Engineer: A histidine sits beside a patch of valines and isoleucines on the strands of our target, mannose-6-phosphate isomerase from Cyanophyceae.

The target sequence is: MTQSENNGQLEANDSSSHSGSRYWGNVEVIEEGESYRISRIEIKPRHGIKPQIHYHRNEHWVVVSGVAKVTCGDDEVLLGRNQSTYVPAATLHKVDNPGSIPLVILEIQNGEYLGEDDTERPYDLNLVKPGVENK

The starting minibinder, 66 residues long, is: DEEYVRALASVGSPEFIRRQLAELPEEGKRILLVVYRSIQAAGLRFTERLMAKLVALLPREARKRQ

Predicted complex (target, then binder):
């Protein structure tokens, strides 16, 4: 029972709170203060981060390279280089890389509480819409 | 570059800012400005140290399609 617990915590899927590798890419925390965190997020081609909600922080995402498919609430948008979006607190959001090159995003998190436990991960967005069928 | 130097004037000296911008293609400068404005809007400090870190992470490629 040495450091294997660290590996389990580090693989607590889709967290952007700590630097490290993920199955979908990589997170590098660039700067962190009391009420903010700035991270470089890299997402592999055809990979994405599972849907999440944070209640106590907002997020700004700026696309550095590649293309992001962003779902925010009921809206879906494609963002390319230089484009950005804002994710308010308490808003369900997801980001995918639909492309063939790595997606690189700079993420700015700002709020009263930036702890990893302020993350809610719904099981499946598809179950919210009755029209989503297996075809 | 003069518009970017002016827009980023609160970060540091004009000479420092010009050196950092020289590392970036136009698209990188635009990204940097978007990030700067987001940080400002959040009431956070955009320091020379942070600028240097961001410049190092942004694409430096001056792609020529010629």
């Amino acid at each position: 029972m040495t450091q294997s617990e660290n590996n389990g915590q580090l693989e607590a899927n889709d967290s952007s709170s700590h630097s490290g590798s993920r199955y979908w890419g990589n997170v590098e925390v660039i700067e962190e203060g009391e009420s903010y965190r700035i991270s470089r997020i890299e997402i592999k081609p055809r990979h994405g981060i599972k849907p999440q909600i944070h209640y106590h922080r907002n997020e700004h995402w700026v696309v550095v390279s590649g293309v992001a498919k962003v779902t925010c609430g009921d809206d879906e948008v494609l963002l390319g280089r230089n484009q950005s979006t804002y994710v308010p607190a308490a808003t369900l959001h997801k980001v995918d890389n639909p492309g063939s090159i790595p997606l690189v995003i700079l993420e700015i998190q700002n709020g009263e509480y930036l702890g990893e436990d302020d993350t809610e991960r719904p099981y499946d967005l598809n179950l919210v819409k009755p029209g989503v069928e297996n075809k | 570059d003069e518009e970017y130097v002016r827009a980023l004037a609160s970060v540091g000296s004009p000479e420092f800012i010009r050196r950092q911008l020289a590392e970036l293609p136009e698209e990188g400068k635009r990204i940097l400005l978007v990030v700067y404005r987001s940080i400002q809007a959040a009431g956070l400090r955009f320091t020379e140290r942070l600028m240097a870190k961001l410049v190092a992470l942004l694409p430096r490629e001056a792609r020529k399609r010629q």

Analyst: All structures and outcomes here are computed, with no confirmation by experiment. The binder lays helices 3 and 4 across those strands. Each trial is compared with the baseline, the best design so far.

Engineer: What do F16N, S38R and T47S do together?

Analyst: The predicted effect is strongly positive, and all three enter the baseline. On binder helix 3, Ser38 only rests against target His60. Arg38 hydrogen-bonds to target His60 and Ser84, lying against both and Thr85, while the backbone of binder Ala42 gains a hydrogen bond to target Asn110. Binder positions 16 and 47 make no lasting contact, so arginine is the likely cause, though this trial cannot isolate it.

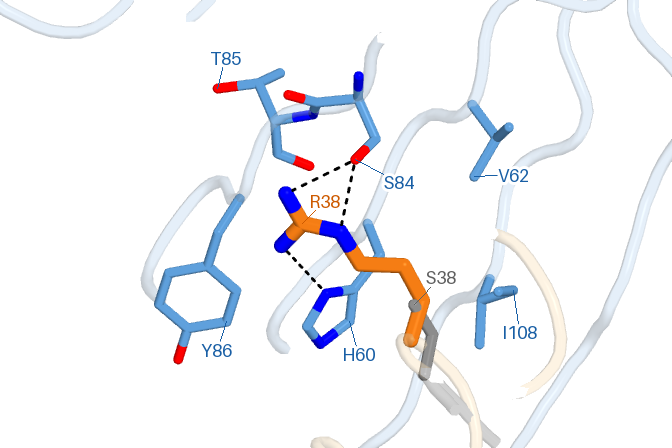
S38R near target His60, Ser84 and Thr85, with the old side chain gray, the new one orange and target residues blue. Each close-up shows one of several predicted models, with close polar atoms joined by dashes; the text counts only contacts that most of the models share.

Engineer: And reversing only that mutation, with R38S?

Analyst: It comes out far behind in the prediction. Serine still touches target His60, but the hydrogen bonds just gained disappear. This isolates binder Arg38 as a major contributor, probably through its reach and its hydrogen-donating tip.

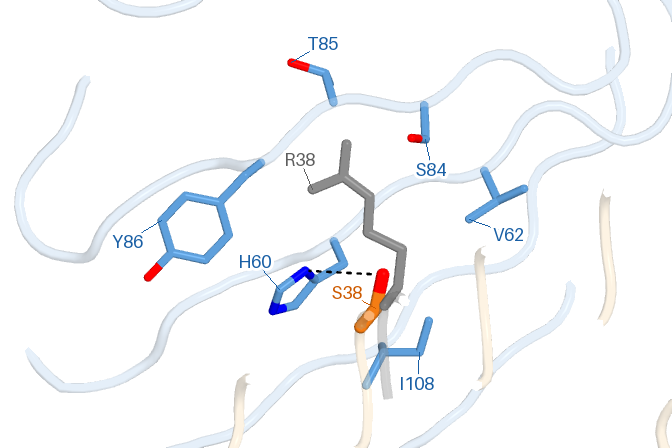
R38S beside target His60, Ser84 and Thr85.

Engineer: What about L44K, in the loop between helices 3 and 4?

Analyst: It is expected to be a much weaker binder. Binder Leu44 lies against target Tyr36, whereas the lysine design cannot be placed reliably. Plausibly a charged tip is a poor substitute for hydrophobic contact with that ring.

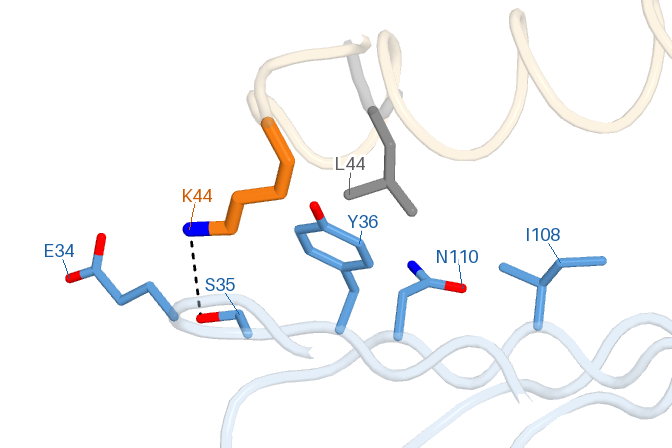
L44K near target Tyr36 and Asn110.

Engineer: How does L57V fare, on helix 4?

Analyst: The calculation favors it, so it joins the baseline. Binder Leu57 leans on target Ile30, while valine only grazes target Glu28, Ile30, Arg40 and Leu106. These contacts do not explain the gain.

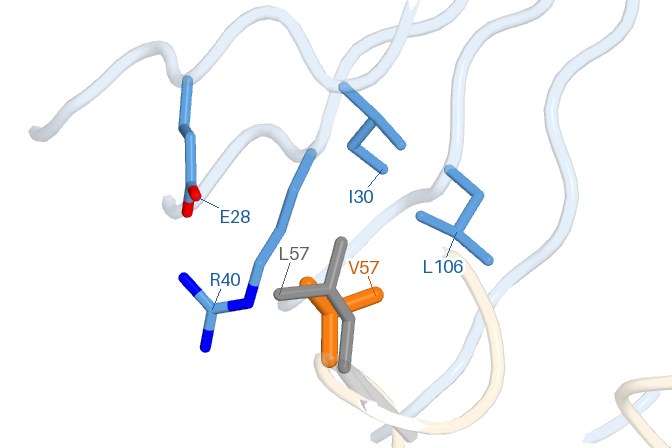
L57V among target Glu28, Ile30, Arg40 and Leu106.

Engineer: Suppose E27D, R38K and K53F come together?

Analyst: The predicted effect is strongly negative. In the baseline, binder Glu27 meets target Arg81 and Asn82, binder Arg38 makes its hydrogen bonds, and binder Lys53 forms a salt bridge with target Glu31. The variant has no dependable placement, and no single mutation can be blamed.

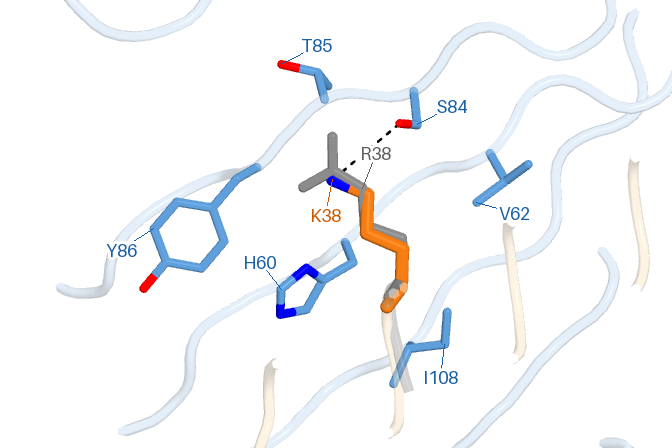
R38K near target His60, Ser84 and Thr85.

Engineer: What happens with V34T, on helix 3?

Analyst: This is expected to be a stronger binder and becomes the baseline. Threonine has nearly the shape of valine and keeps its contact with target Val62, while adding a hydrogen bond to target Asn82. Its mixed character seems to suit the border between hydrophobic and polar surface.

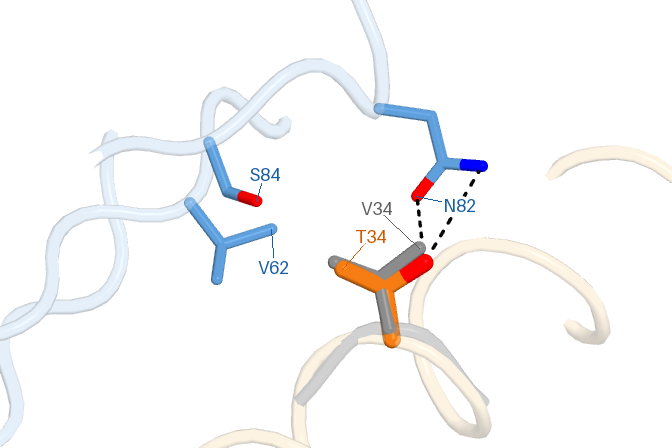
V34T beside target Val62, Asn82 and Ser84.

Engineer: And E27D alone, on the same helix?

Analyst: The prediction is essentially unchanged, so the baseline stays. The shorter aspartate no longer lies against target Arg81 as glutamate does, but it preserves the salt bridge, which may be enough.

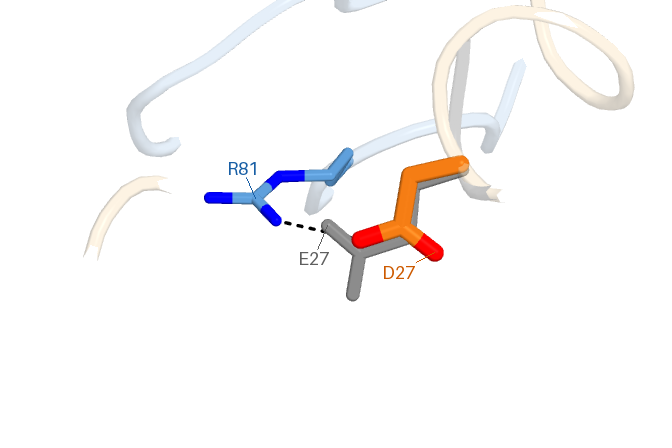
E27D next to target Arg81.

Engineer: What if E27D is combined with A9S and K53R?

Analyst: They come out level in the prediction and are not kept. Binder position 9 makes no stable contact, and Asp27 pairs with target Arg81. Binder Arg53 retains lysine's contacts with target Ile30 and Glu31, adding a hydrogen bond to the Ile30 backbone. Packing against target Asn110 passes from binder Ala42 to Leu44. Conserving both charges probably limits the effect.

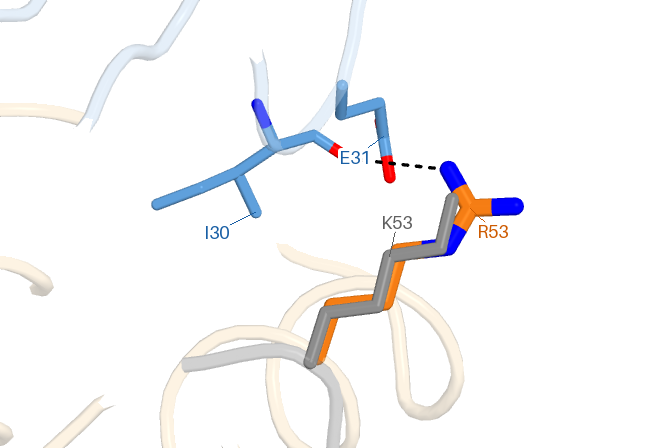
K53R beside target Ile30 and Glu31.

Engineer: How about T34L, A42S and V57F?

Analyst: That set is heavily disfavored by the calculation. Binder Leu34 spreads over target Val62, Asn82, Gln83 and Ser84 but loses threonine's hydrogen bond. Binder Ser42 bonds to target His60 in place of the backbone bond to Asn110, and binder Phe57 rests on target Ile30. The lost bonds or added bulk could be responsible, but the effects are entangled.

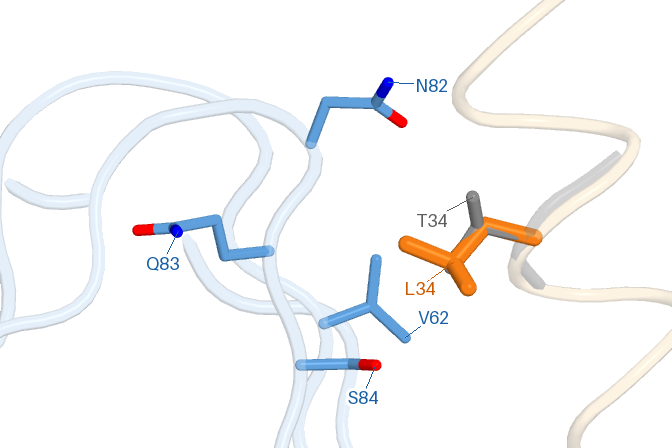
T34L near target Val62, Asn82, Gln83 and Ser84.

Engineer: What does K53R do by itself?

Analyst: The predicted effect is neutral, and lysine stays. Arginine remains against target Ile30 and hydrogen-bonds to its backbone, but here loses the salt bridge to target Glu31. The exchange may roughly cancel.

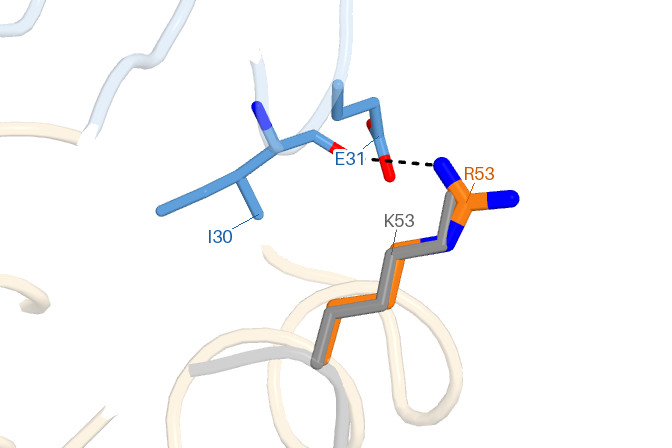
K53R with target Ile30 and Glu31.

Engineer: And L54F, one position along helix 4?

Analyst: It ties with the baseline in the prediction and is not adopted. Binder Leu54 only brushes target Ile30, Ile38 and Leu106. Phenylalanine settles against the latter two, so there appears to be room for a ring but little reward.

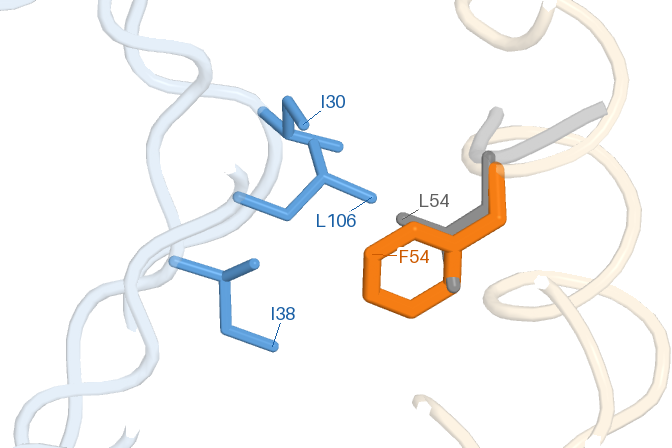
L54F near target Ile30, Ile38 and Leu106.

Engineer: What about A9S alone?

Analyst: The calculation shows no real preference, so alanine remains. Neither side chain at this helix 1 position keeps contact with the target.

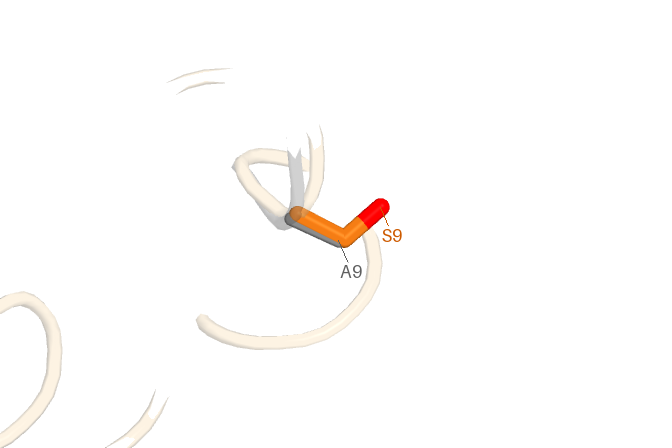
A9S, with no target residue near enough to draw.

Engineer: How does L50Y turn out, on helix 4?

Analyst: It falls far behind in the prediction. Binder Leu50 sits against target Glu31 and Ile38. Tyrosine keeps Glu31 but leaves Ile38 for target Tyr36, where it makes a hydrogen bond. That bond apparently cannot repay the lost hydrophobic fit.

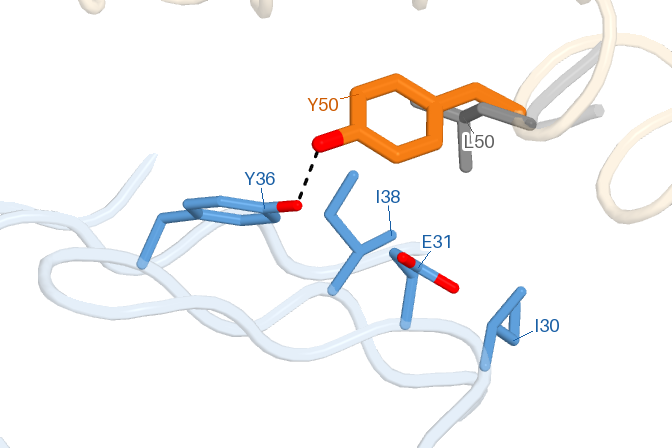
L50Y among target Glu31, Tyr36 and Ile38.

Engineer: What is the effect of R38F?

Analyst: A weaker binder is expected. Phenylalanine covers target His60, Val62, Ser84 and Ile108 but cannot make arginine's hydrogen bonds. Neighbors shift too, with binder Val35 moving from target Val62 to Ile108, and binder Ile39 losing that isoleucine. The ring's packing may compensate partly, since the penalty is smaller than it is for serine.

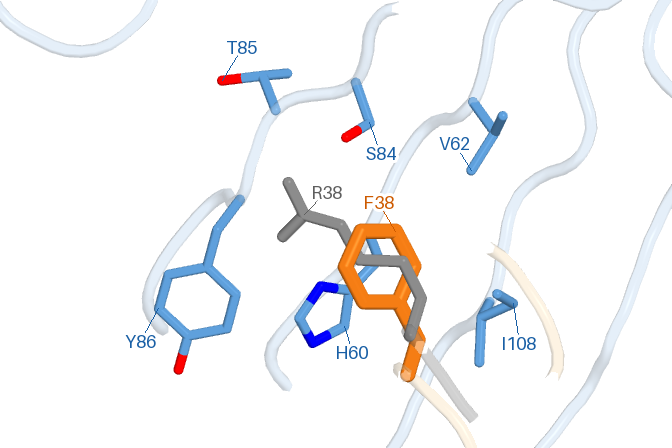
R38F near target His60, Val62, Ser84 and Ile108.

Engineer: And A42Q, toward the end of helix 3?

Analyst: The predicted effect is negative. Binder Ala42 nestles against target Asn110 and bonds to it through the backbone. Glutamine gives that up to bond with target His60, while binder Arg38 loses touch with target Thr85. A small side chain probably lets the helix approach closely without disturbing the arginine.

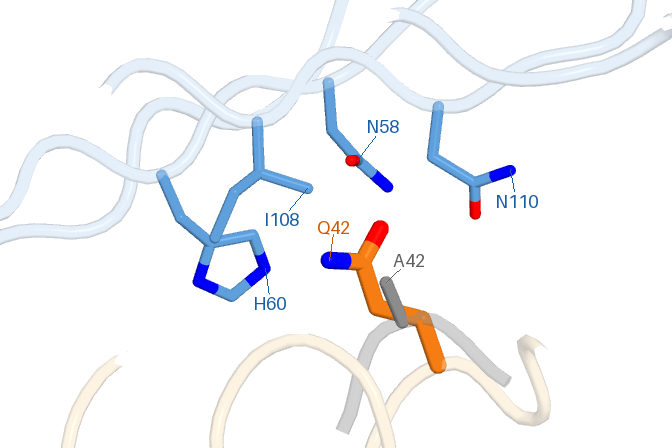
A42Q beside target His60 and Asn110.

Engineer: Where does V57D land?

Analyst: It is strongly disfavored by the calculation. Where valine makes only glancing contact, aspartate presses on target Ile30 and Arg40 and brings its negative charge near target Glu28. Repulsion is a likely cause, despite the nearby arginine.

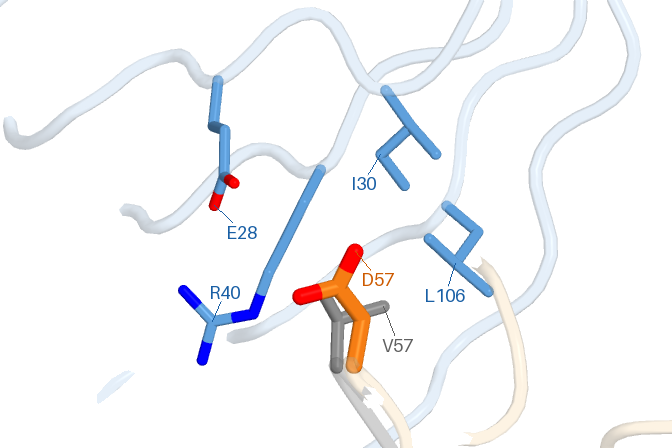
V57D among target Glu28, Ile30 and Arg40.

Engineer: What about I31V, on helix 3?

Analyst: Predicted binding is about the same, and isoleucine stays. Binder Ile31 touches target Val64, Arg81 and Asn82, while valine keeps only Asn82. The extra reach seems to add little.

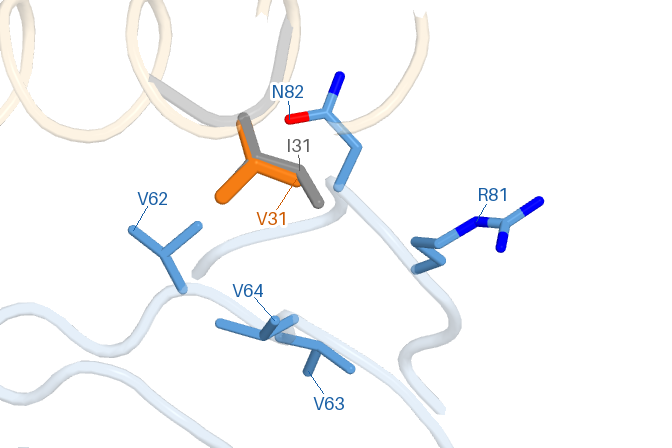
I31V near target Val64, Arg81 and Asn82.

Engineer: And I31N, R38F and I39W together?

Analyst: They come out behind in the prediction. Binder Asn31 touches target Val62 and Val64, leaving Arg81 and Asn82. Binder Trp39 keeps isoleucine's contacts with target Ile38 and Ile108 and adds Tyr36. However, binder positions 34 and 38 both lose their hydrogen bonds. R38F alone has a similar outcome, so the other mutations' effects remain unclear.

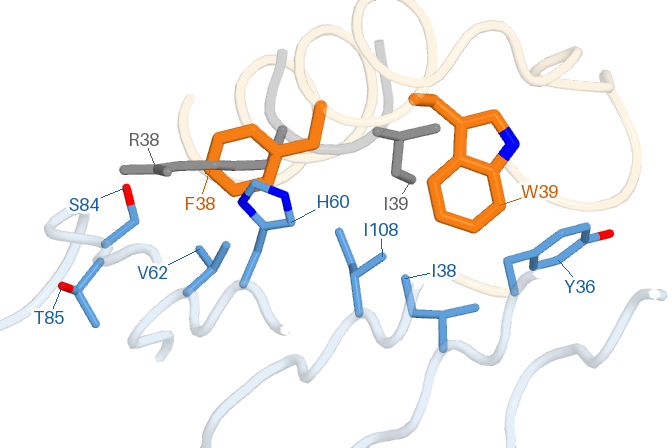
R38F and I39W near target Tyr36, Ile38, His60 and Ile108.

Engineer: What do R38A, A42Q and K53V give?

Analyst: That design is expected to be a far weaker binder. No trustworthy arrangement emerges, so its contacts are unknown. The replaced residues supply polar links to target His60, Ser84, Asn110 and Glu31. Losing those could explain the result, though each mutation's share is unresolved.

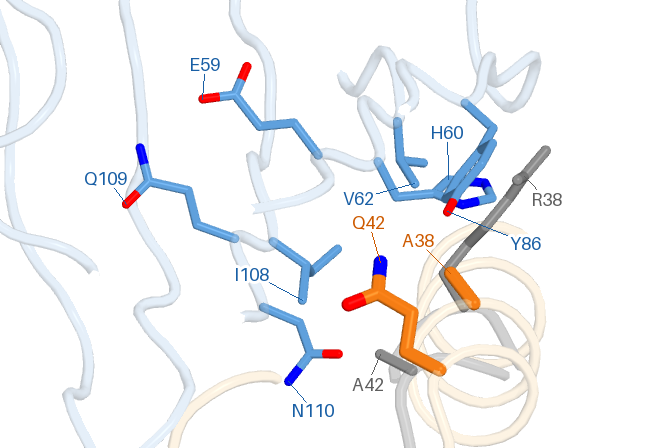
R38A and A42Q near target His60, Val62 and Asn110.

Engineer: Which design is best overall?

Analyst: The one carrying F16N, V34T, S38R, T47S and L57V. It comes out far ahead of the start in the prediction, with a confidently modelled interface.

Its sequence is: DEEYVRALASVGSPENIRRQLAELPEEGKRILLTVYRRIQAAGLRFSERLMAKLVAVLPREARKRQ

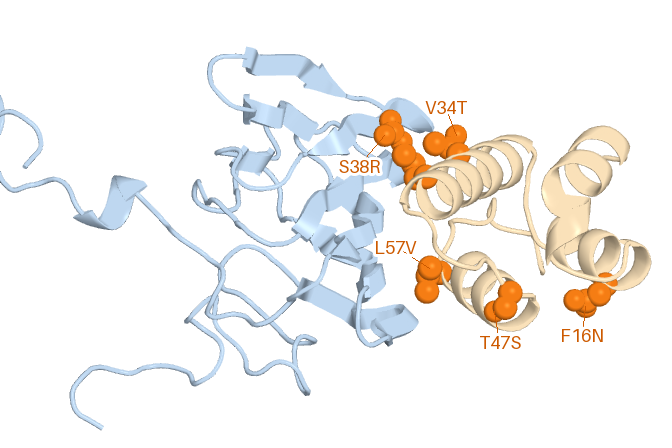
The whole final complex, with the target pale blue, the binder pale orange and side chains that differ from the start as orange spheres.

Engineer: So what does this target want from a binder?

Analyst: The predictions favor hydrophobic packing bordered by well-placed hydrogen bonds. On binder helix 3, that means Arg38 reaching target His60 and Ser84, Thr34 spanning target Val62 and Asn82, and a small Ala42 against target Asn110. Binder Leu44 suits target Tyr36, binder Leu50 suits target Ile38, and valine is the preferred residue among those tried at binder position 57. Binder Val35, Ile39, Leu58 and Pro59 also cover hydrophobic surface, though none is tested alone.

Binder position 27 accepts either acid opposite target Arg81, and position 53 takes lysine or arginine near target Glu31. I31V and L54F are also tolerated. The predictions argue against serine or phenylalanine at binder position 38, glutamine at 42, lysine at 44, tyrosine at 50 and aspartate at 57. A new hydrogen bond looks most useful when the existing packing survives.